Mutating a minibinder against a Salmonella enterica mobilization protein

A methionine sits at the heart of this site, where a long, highly charged helical stretch of the target gives way to a more hydrophobic surface. The target is a mobilization protein from Salmonella enterica, possibly a single domain of it, and the binder is a 91-residue minibinder with two helices joined by a loop. All structures and binding changes here are computed, not measured.

Target sequence: MVNGSNKTADRLAKLEEQRARINAEIQRVRAREQQQERKNETMRKVLVGAMILAKVNISEWPEDRLMAAMDAYLERE

Starting binder: SSAEEIIKKIKALEKFLKRLERAKRAFERDLRKLKRELKKAKKRGSPEAKELAALLRKQIRNVKAIIREIKIAIKMVKRLIKILKKQLAAQ

Predicted starting complex, target first:
């Protein structure tokens, strides 16, 4: 049952695989963060644009551009 | 006429309000997913897991901020609709 050298090598390889999986997960989360930041920035632009136009000139509500930006955002996964 | 213009603006604002509410729900789903991932990361004890948790906490803070901003915009749009409806009734 016991081969200390083989079991030690197996345990080390398993730990290295676990570390690699966590590091891969970190990279995926970093990539998703960039996508989320783009979504956040798009939404902020929509919100700022809507607030400025509503306060300064309610009669010139540019719904087509705001709706297009919002629809593009909502269609992304 | 002025009344027709007011009705047109009300309809546009109501469409925009519906989209804001949809966007808020989408960000709320993103937030729930991030919170679940953070809970899993916090159960791990490795330095890599602590790095992952810190990254997720940053993303959670950013998504929470966007949700707050959308809520403010929803209140603003509802108020504008109310103002326009009062103007229409005065026509």
């Amino acid at each position: 049952m016991v081969n200390g050298s083989n079991k030690t090598a197996d345990r080390l390889a398993k730990l290295e695989e676990q570390r690699a999986r966590i590091n891969a997960e970190i990279q995926r989360v970093r990539a998703r963060e960039q996508q989320q930041e783009r979504k956040n920035e798009t939404m902020r632009k929509v919100l700022v644009g809507a607030m400025i136009l509503a306060k300064v000139n309610i009669s010139e509500w540019p719904e087509d551009r705001l709706m297009a930006a919002m629809d593009a955002y909502l269609e992304r996964e | 006429s002025s009344a027709e213009e007011i009705i047109k603006k009300i309809k546009a604002l109501e469409k925009f309000l519906k989209r804001l509410e949809r966007a808020k729900r989408a960000f709320e789903r993103d937030l729930r997913k991030l919170k679940r991932e953070l809970k899993k990361a916090k159960k791990r004890g490795s330095p890599e897991a602590k790095e992952l948790a810190a990254l997720l906490r940053k993303q959670i803070r950013n998504v929470k901020a966007i949700i707050r901003e959308i809520k403010i915009a929803i209140k603003m749009v509802k108020r504008l609709i109310k103002i326009l409806k009062k103007q229409l009734a005065a026509q």

That methionine, target M43, initially meets binder F27, I66 and I70. Each trial mutates the reference, the best design so far, and is compared with it.

Trial 1. Once E37→Q is introduced, the predicted interaction stays about the same. This helix 1 glutamate forms a salt bridge with target R32, which the neutral glutamine only brushes. Binder K33 also loses its unfavorable proximity to that arginine, which may offset the cost. The starting design remains the reference.

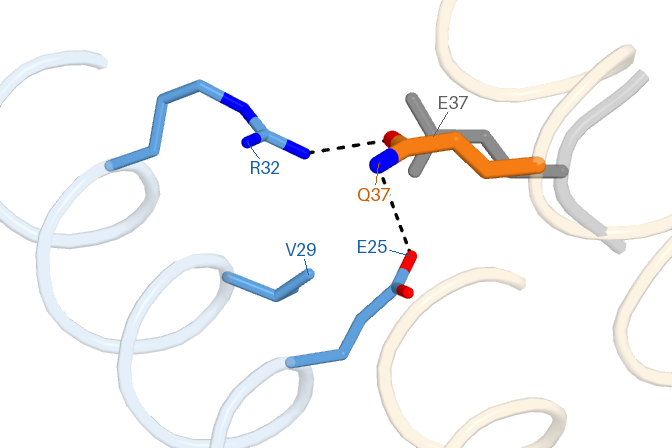
E37→Q beside target E25, V29 and R32, with the old side chain gray, the new one orange and target residues blue. Only one of the repeated predictions is pictured each time, with dashes for its possible hydrogen bonds; the text counts only contacts that most of the models share.

Trial 2. F16→Y is worth a look, because it greatly impairs predicted binding. On helix 1, the phenylalanine rests against target V46 and A50. Tyrosine keeps both, reaches target L66 and hydrogen-bonds to the V46 backbone, so the contacts alone do not explain the drop. Perhaps this nonpolar patch accommodates the added hydroxyl poorly.

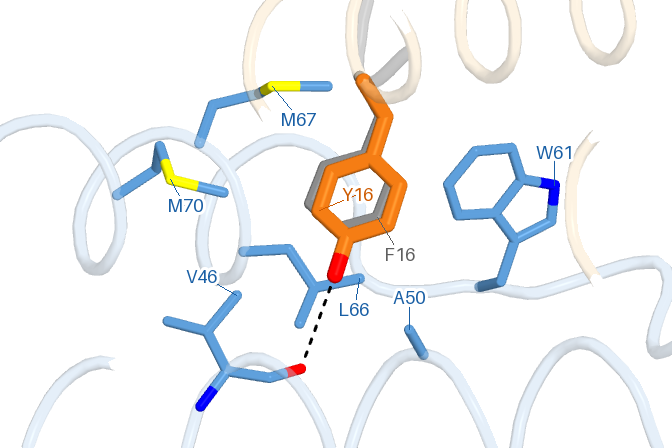
F16→Y among target V46, A50, L66 and M70.

Trial 3. Scoring of F16→M/F27→L/A73→E/L84→F places its predicted binding far below the reference. The original residues all face hydrophobic target side chains: V46 and A50 for binder F16, M43 and Y73 for F27, L47 (lightly) for A73, and I58 for L84. The variant cannot be placed reliably, so its contacts are unknown. A charge beside target L47 is one possible cause.

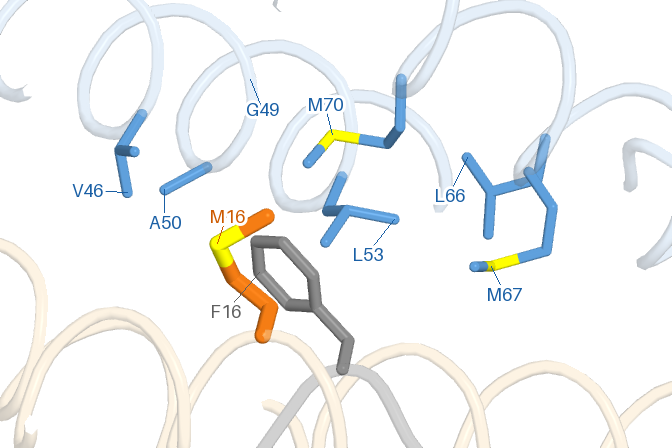
F16→M with target V46, A50, L53 and M70.

Trial 4. Following L55→R, the modelled complex is less stable. The helix 2 leucine lies against target V29 and R30. Arginine trades that packing for a salt bridge with target E33 and brings its positive charge close to R30, while binder L52 loses target E25 and I26. Repulsion and lost packing probably outweigh the new ion pair.

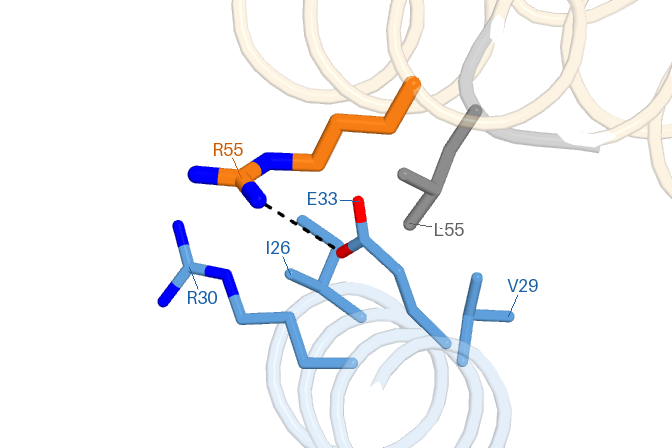
L55→R near target V29, R30 and E33.

Trial 5. Once S46→L is introduced, the predicted interaction strengthens. The serine, in the binder's loop, only grazes target I22, whereas leucine settles against target L15, Q18 and I22. The larger nonpolar side chain appears to cover a hydrophobic patch on this otherwise charged helix. This variant becomes the reference.

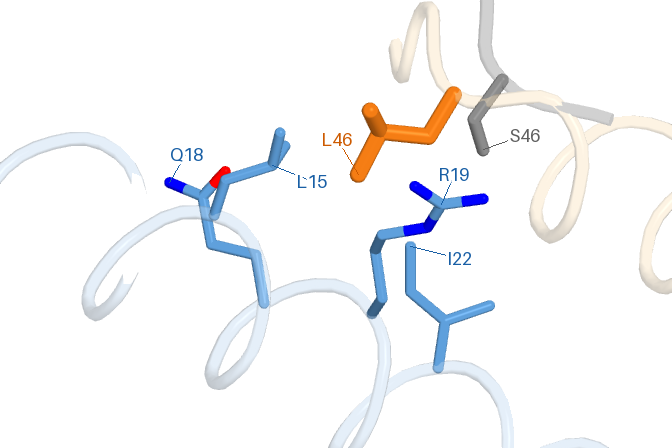
S46→L beside target L15, Q18, R19 and I22.

Trial 6. I66→M merits a look, because it hardly moves predicted binding. In the current reference this helix 2 isoleucine touches target N40 and R44, and methionine adds M43. Meanwhile binder F27 loses target M43, and binder D30 loses its salt bridge with target K39. Gains and losses may cancel, and the mutation is not kept.

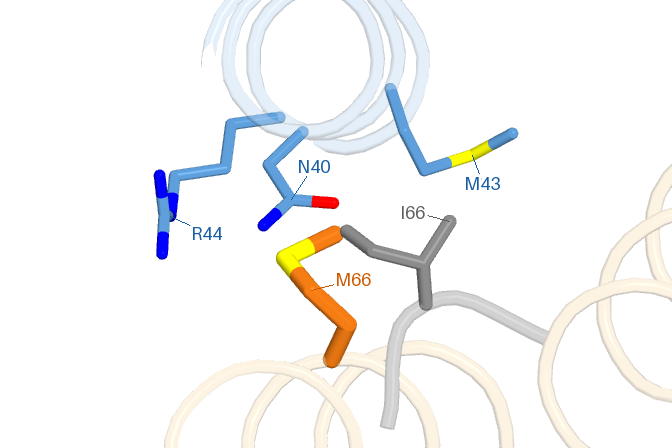
I66→M with target N40, M43 and R44.

Trial 7. Scoring of L34→F/L52→Y/I66→L/L80→I puts its expected binding far below the reference. Binder F34 sits more firmly on target R32, and Y52 keeps the leucine's partners. Binder L66 exchanges target R44 for M43, and I80 loses target I58. The hydrogen bond from binder Q59 to the backbone of target V29 also disappears, suggesting that helix 2 seats less well, though this trial alone cannot assign blame.

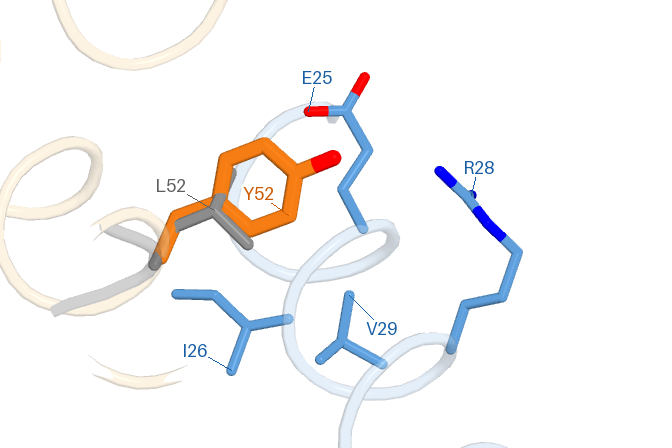
L52→Y near target E25, I26 and V29, with the old binder laid onto the new pose.

Trial 8. Following L52→Y alone, the complex is predicted to be much less stable, so this mutation could account for the preceding result. Tyrosine touches target E25, I26 and V29 just as leucine does, but binder E37 loses its salt bridge with target R32. Losing that bridge costs little in trial 1, so a poor fit of the bulky ring seems the likelier reason.

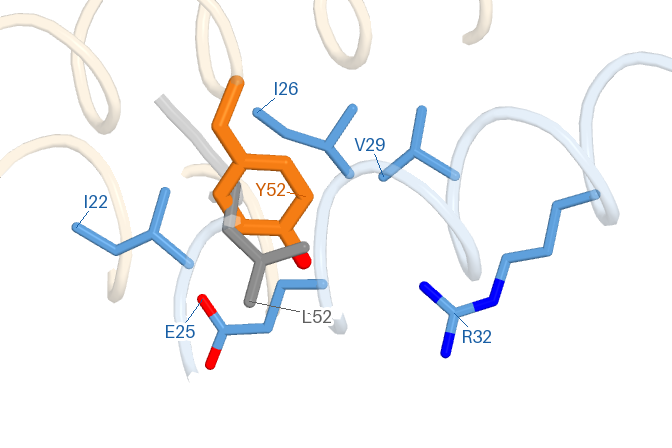
L52→Y among target E25, I26, V29 and R32.

Trial 9. Once K9→R/A23→K/E48→D/I70→E is introduced, the predicted interaction weakens sharply and the binder sits differently. Binder R9 pairs with target E63, but K23 lands near the like-charged target K39. The shorter D48 keeps its salt bridge to target R19 while losing its packing there and on I22. Binder position 70 leaves target M43 and L47 to hydrogen-bond with Q36 and Y73. Charging that hydrophobic contact may drive the rearrangement, although the mutation is not tested alone.

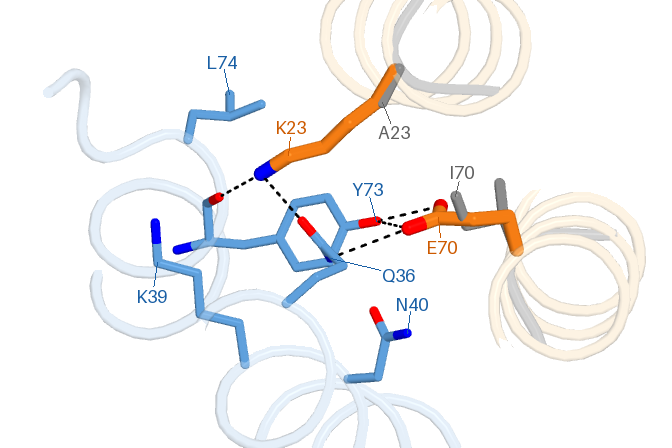
A23→K/I70→E near target Q36, K39 and Y73, with the old binder laid onto the new pose.

Trial 10. F27→L/L55→I/I66→R/E69→I is worth a look, because it severely impairs modelled binding. Binder position 27 loses its hold on target K39 and M43, while I55 adds target I26. Binder R66 reaches target Y73 and E77, and I69 replaces a salt bridge to target R44 with packing on M43, R44 and L47. The new contacts may fail to make up for the lost ring and ion pair.

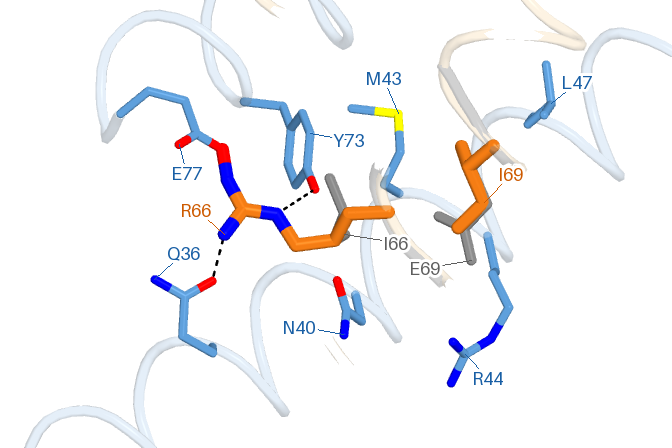
I66→R/E69→I near target M43, R44, Y73 and E77, with the old binder laid onto the new pose.

Trial 11. Scoring of A49→M/L56→Y/I66→V/E69→I places its computed binding below the reference. Binder M49 leans further onto target I22, Y56 adds a hydrogen bond to target E25, and V66 and I69 touch target M43 and L47, respectively. However, neither of the last two engages target R44 any longer, and salt bridges to target E25 and R32 vanish too. The combined loss of charge pairing is a plausible cause.

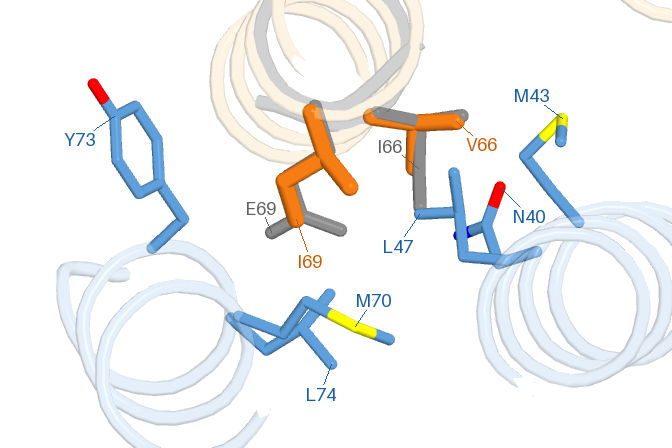
I66→V/E69→I near target N40, M43 and L47, with the old binder laid onto the new pose.

Trial 12. Following E37→I/L52→I/L55→I/I83→L, the modelled complex is far less stable. Binder I37 touches target R32 without a salt bridge, and position 83 loses a faint contact with target I58. The isoleucines at 52 and 55 keep the leucines' partners, yet binder L46 slips off target L15. Branching near the backbone might alter how the helices meet, but the contacts do not clearly explain so large a drop.

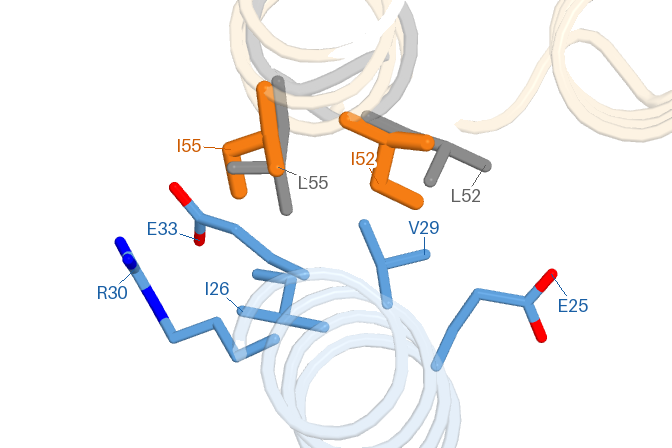
L52→I/L55→I near target I26, V29 and R30, with the old binder laid onto the new pose.

Trial 13. Once R19→Y is introduced, the predicted interaction is essentially unchanged. This helix 1 arginine has no consistent partner in the current reference, and tyrosine merely skims target M43 and V46. Little seems to be gained or lost, and the reference stands.

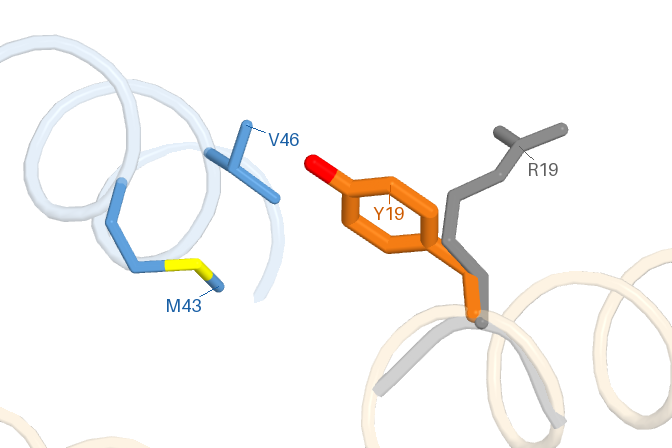
R19→Y near target M43 and V46, with the old binder laid onto the new pose.

Trial 14. F16→A/F27→Y/I66→M/L80→E merits a look, because it improves predicted binding. Binder Y27 keeps target M43, gives up K39 and gains a hydrogen bond to N40, while the flexible M66 spans target N40, M43 and R44. Binder A16 surrenders the packing on target V46 and A50, and E80 keeps target A54 but loses I58. A better fit around target M43 may outweigh those losses, though I66→M alone is neutral and no single mutation can be credited. All four join S46→L in the new reference.

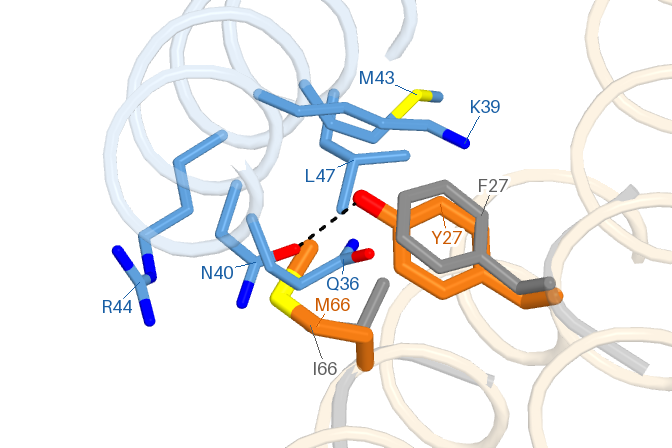
F27→Y/I66→M near target N40, M43 and R44, with the old binder laid onto the new pose.

Trial 15. Scoring of L52→A/L56→E/M66→S/M76→I puts its predicted binding far below the reference. Beforehand, binder L52 and L56 share target V29, M66 covers target M43, and M76 touches target M51 and K55. No trustworthy arrangement emerges for the variant. Shrinking or charging several nonpolar side chains probably strips too much from the binding face of helix 2.

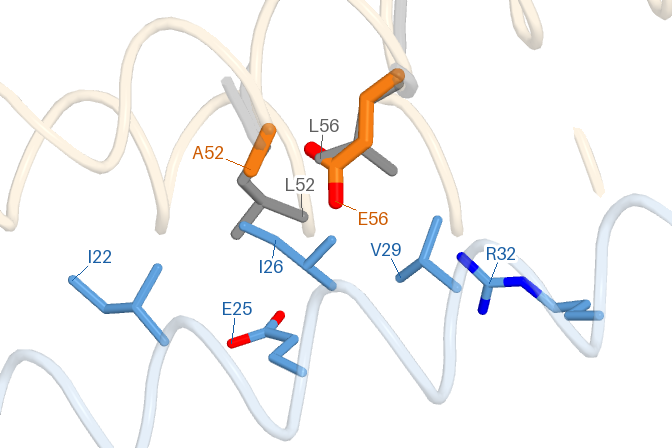
L52→A/L56→E near target E25, I26 and V29, with the variant laid onto the earlier design's pose.

Trial 16. Following A12→S/R44→Y/E51→Q/A73→V, the complex is expected to be about equally stable. Binder position 12 moves from target M67 to L53, and Y44 touches target I22 as the arginine does. Binder Q51 keeps target I26 but loses the salt bridge with R30, while V73 gains packing on target L47 and M51. These changes may balance, and none is kept.

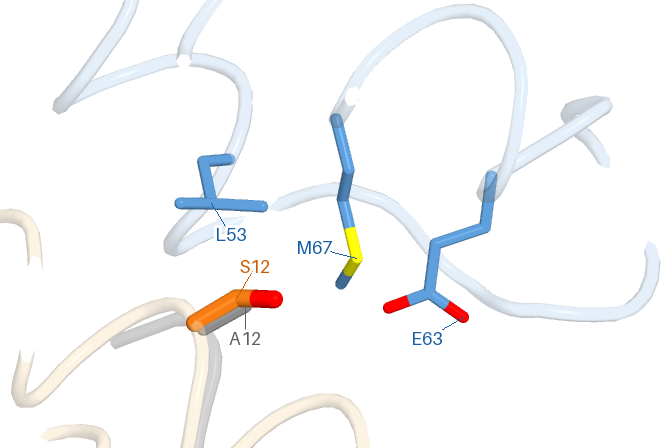
A12→S with target L53, E63 and M67.

Trial 17. Once I70→K is introduced, the predicted interaction weakens greatly. The helix 2 isoleucine nestles against target M43 and L47, while lysine retains only M43. The binder shifts, and its Y27 and M66 both lose that methionine. As with glutamate in trial 9, a charged group seems ill suited to this hydrophobic spot.

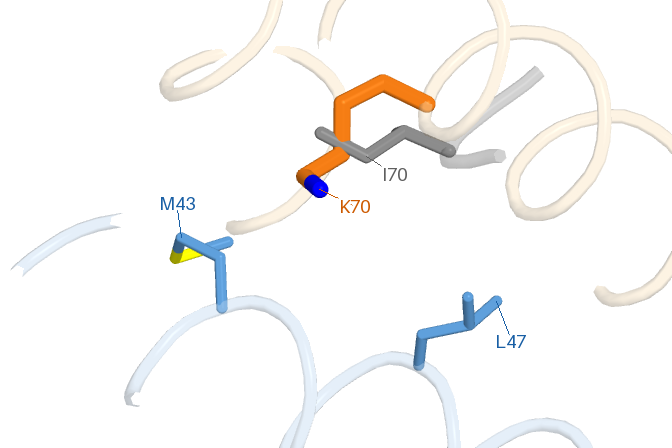
I70→K beside target M43 and L47.

Trial 18. K9→N/R19→Y/E69→I/E80→W is worth a look, because it impairs predicted binding. Binder position 9 loses its hydrogen bond to the backbone of target V56, and position 19 exchanges a salt bridge with target D71 for packing on M67 and M70. Binder I69 gains packing on target R44 and L47, and W80 adds target I58. The binder nevertheless shifts, taking its A23 and Y27 off target M43, which may cost more than the added packing returns.

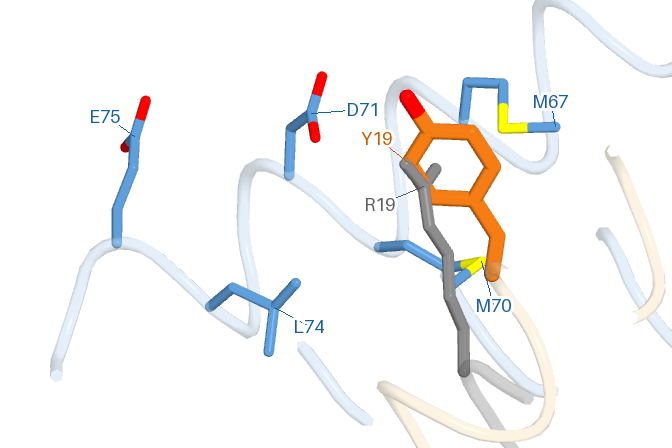
R19→Y among target M67, M70, D71 and L74.

The best design is the reference from trial 14, carrying F16→A/F27→Y/S46→L/I66→M/L80→E. It is predicted to bind far better than the start, with a confidently modelled interface.

Final binder: SSAEEIIKKIKALEKALKRLERAKRAYERDLRKLKRELKKAKKRGLPEAKELAALLRKQIRNVKAMIREIKIAIKMVKREIKILKKQLAAQ

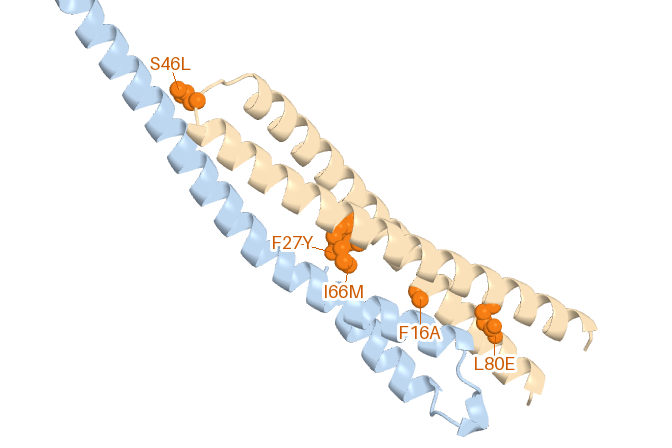
The final complex, with the target pale blue, the binder pale orange and side chains that differ from the start as orange spheres.

The predictions favor a binder that surrounds target M43 and L47 with uncharged, largely nonpolar side chains: isoleucine at binder position 70, methionine or isoleucine at 66, and an aromatic ring at 27, where tyrosine can also hydrogen-bond to target N40. They favor leucines at binder 52 and 55 along target I26 and V29, and a loop leucine at 46 over target L15 and I22, the only gain traced to a single mutation. Complementary charges line this strip, with binder E48, K58 and R19 meeting target R19, E33 and D71, respectively, while the salt bridges from binder E37 and E51 each appear dispensable.

The predictions disfavor a charge at binder 70, arginine at 55, and tyrosine at 52 or 16, even though alanine is accommodated at 16 in the final combination. Extra contacts elsewhere seem of little use when they come at the expense of the packing around target M43.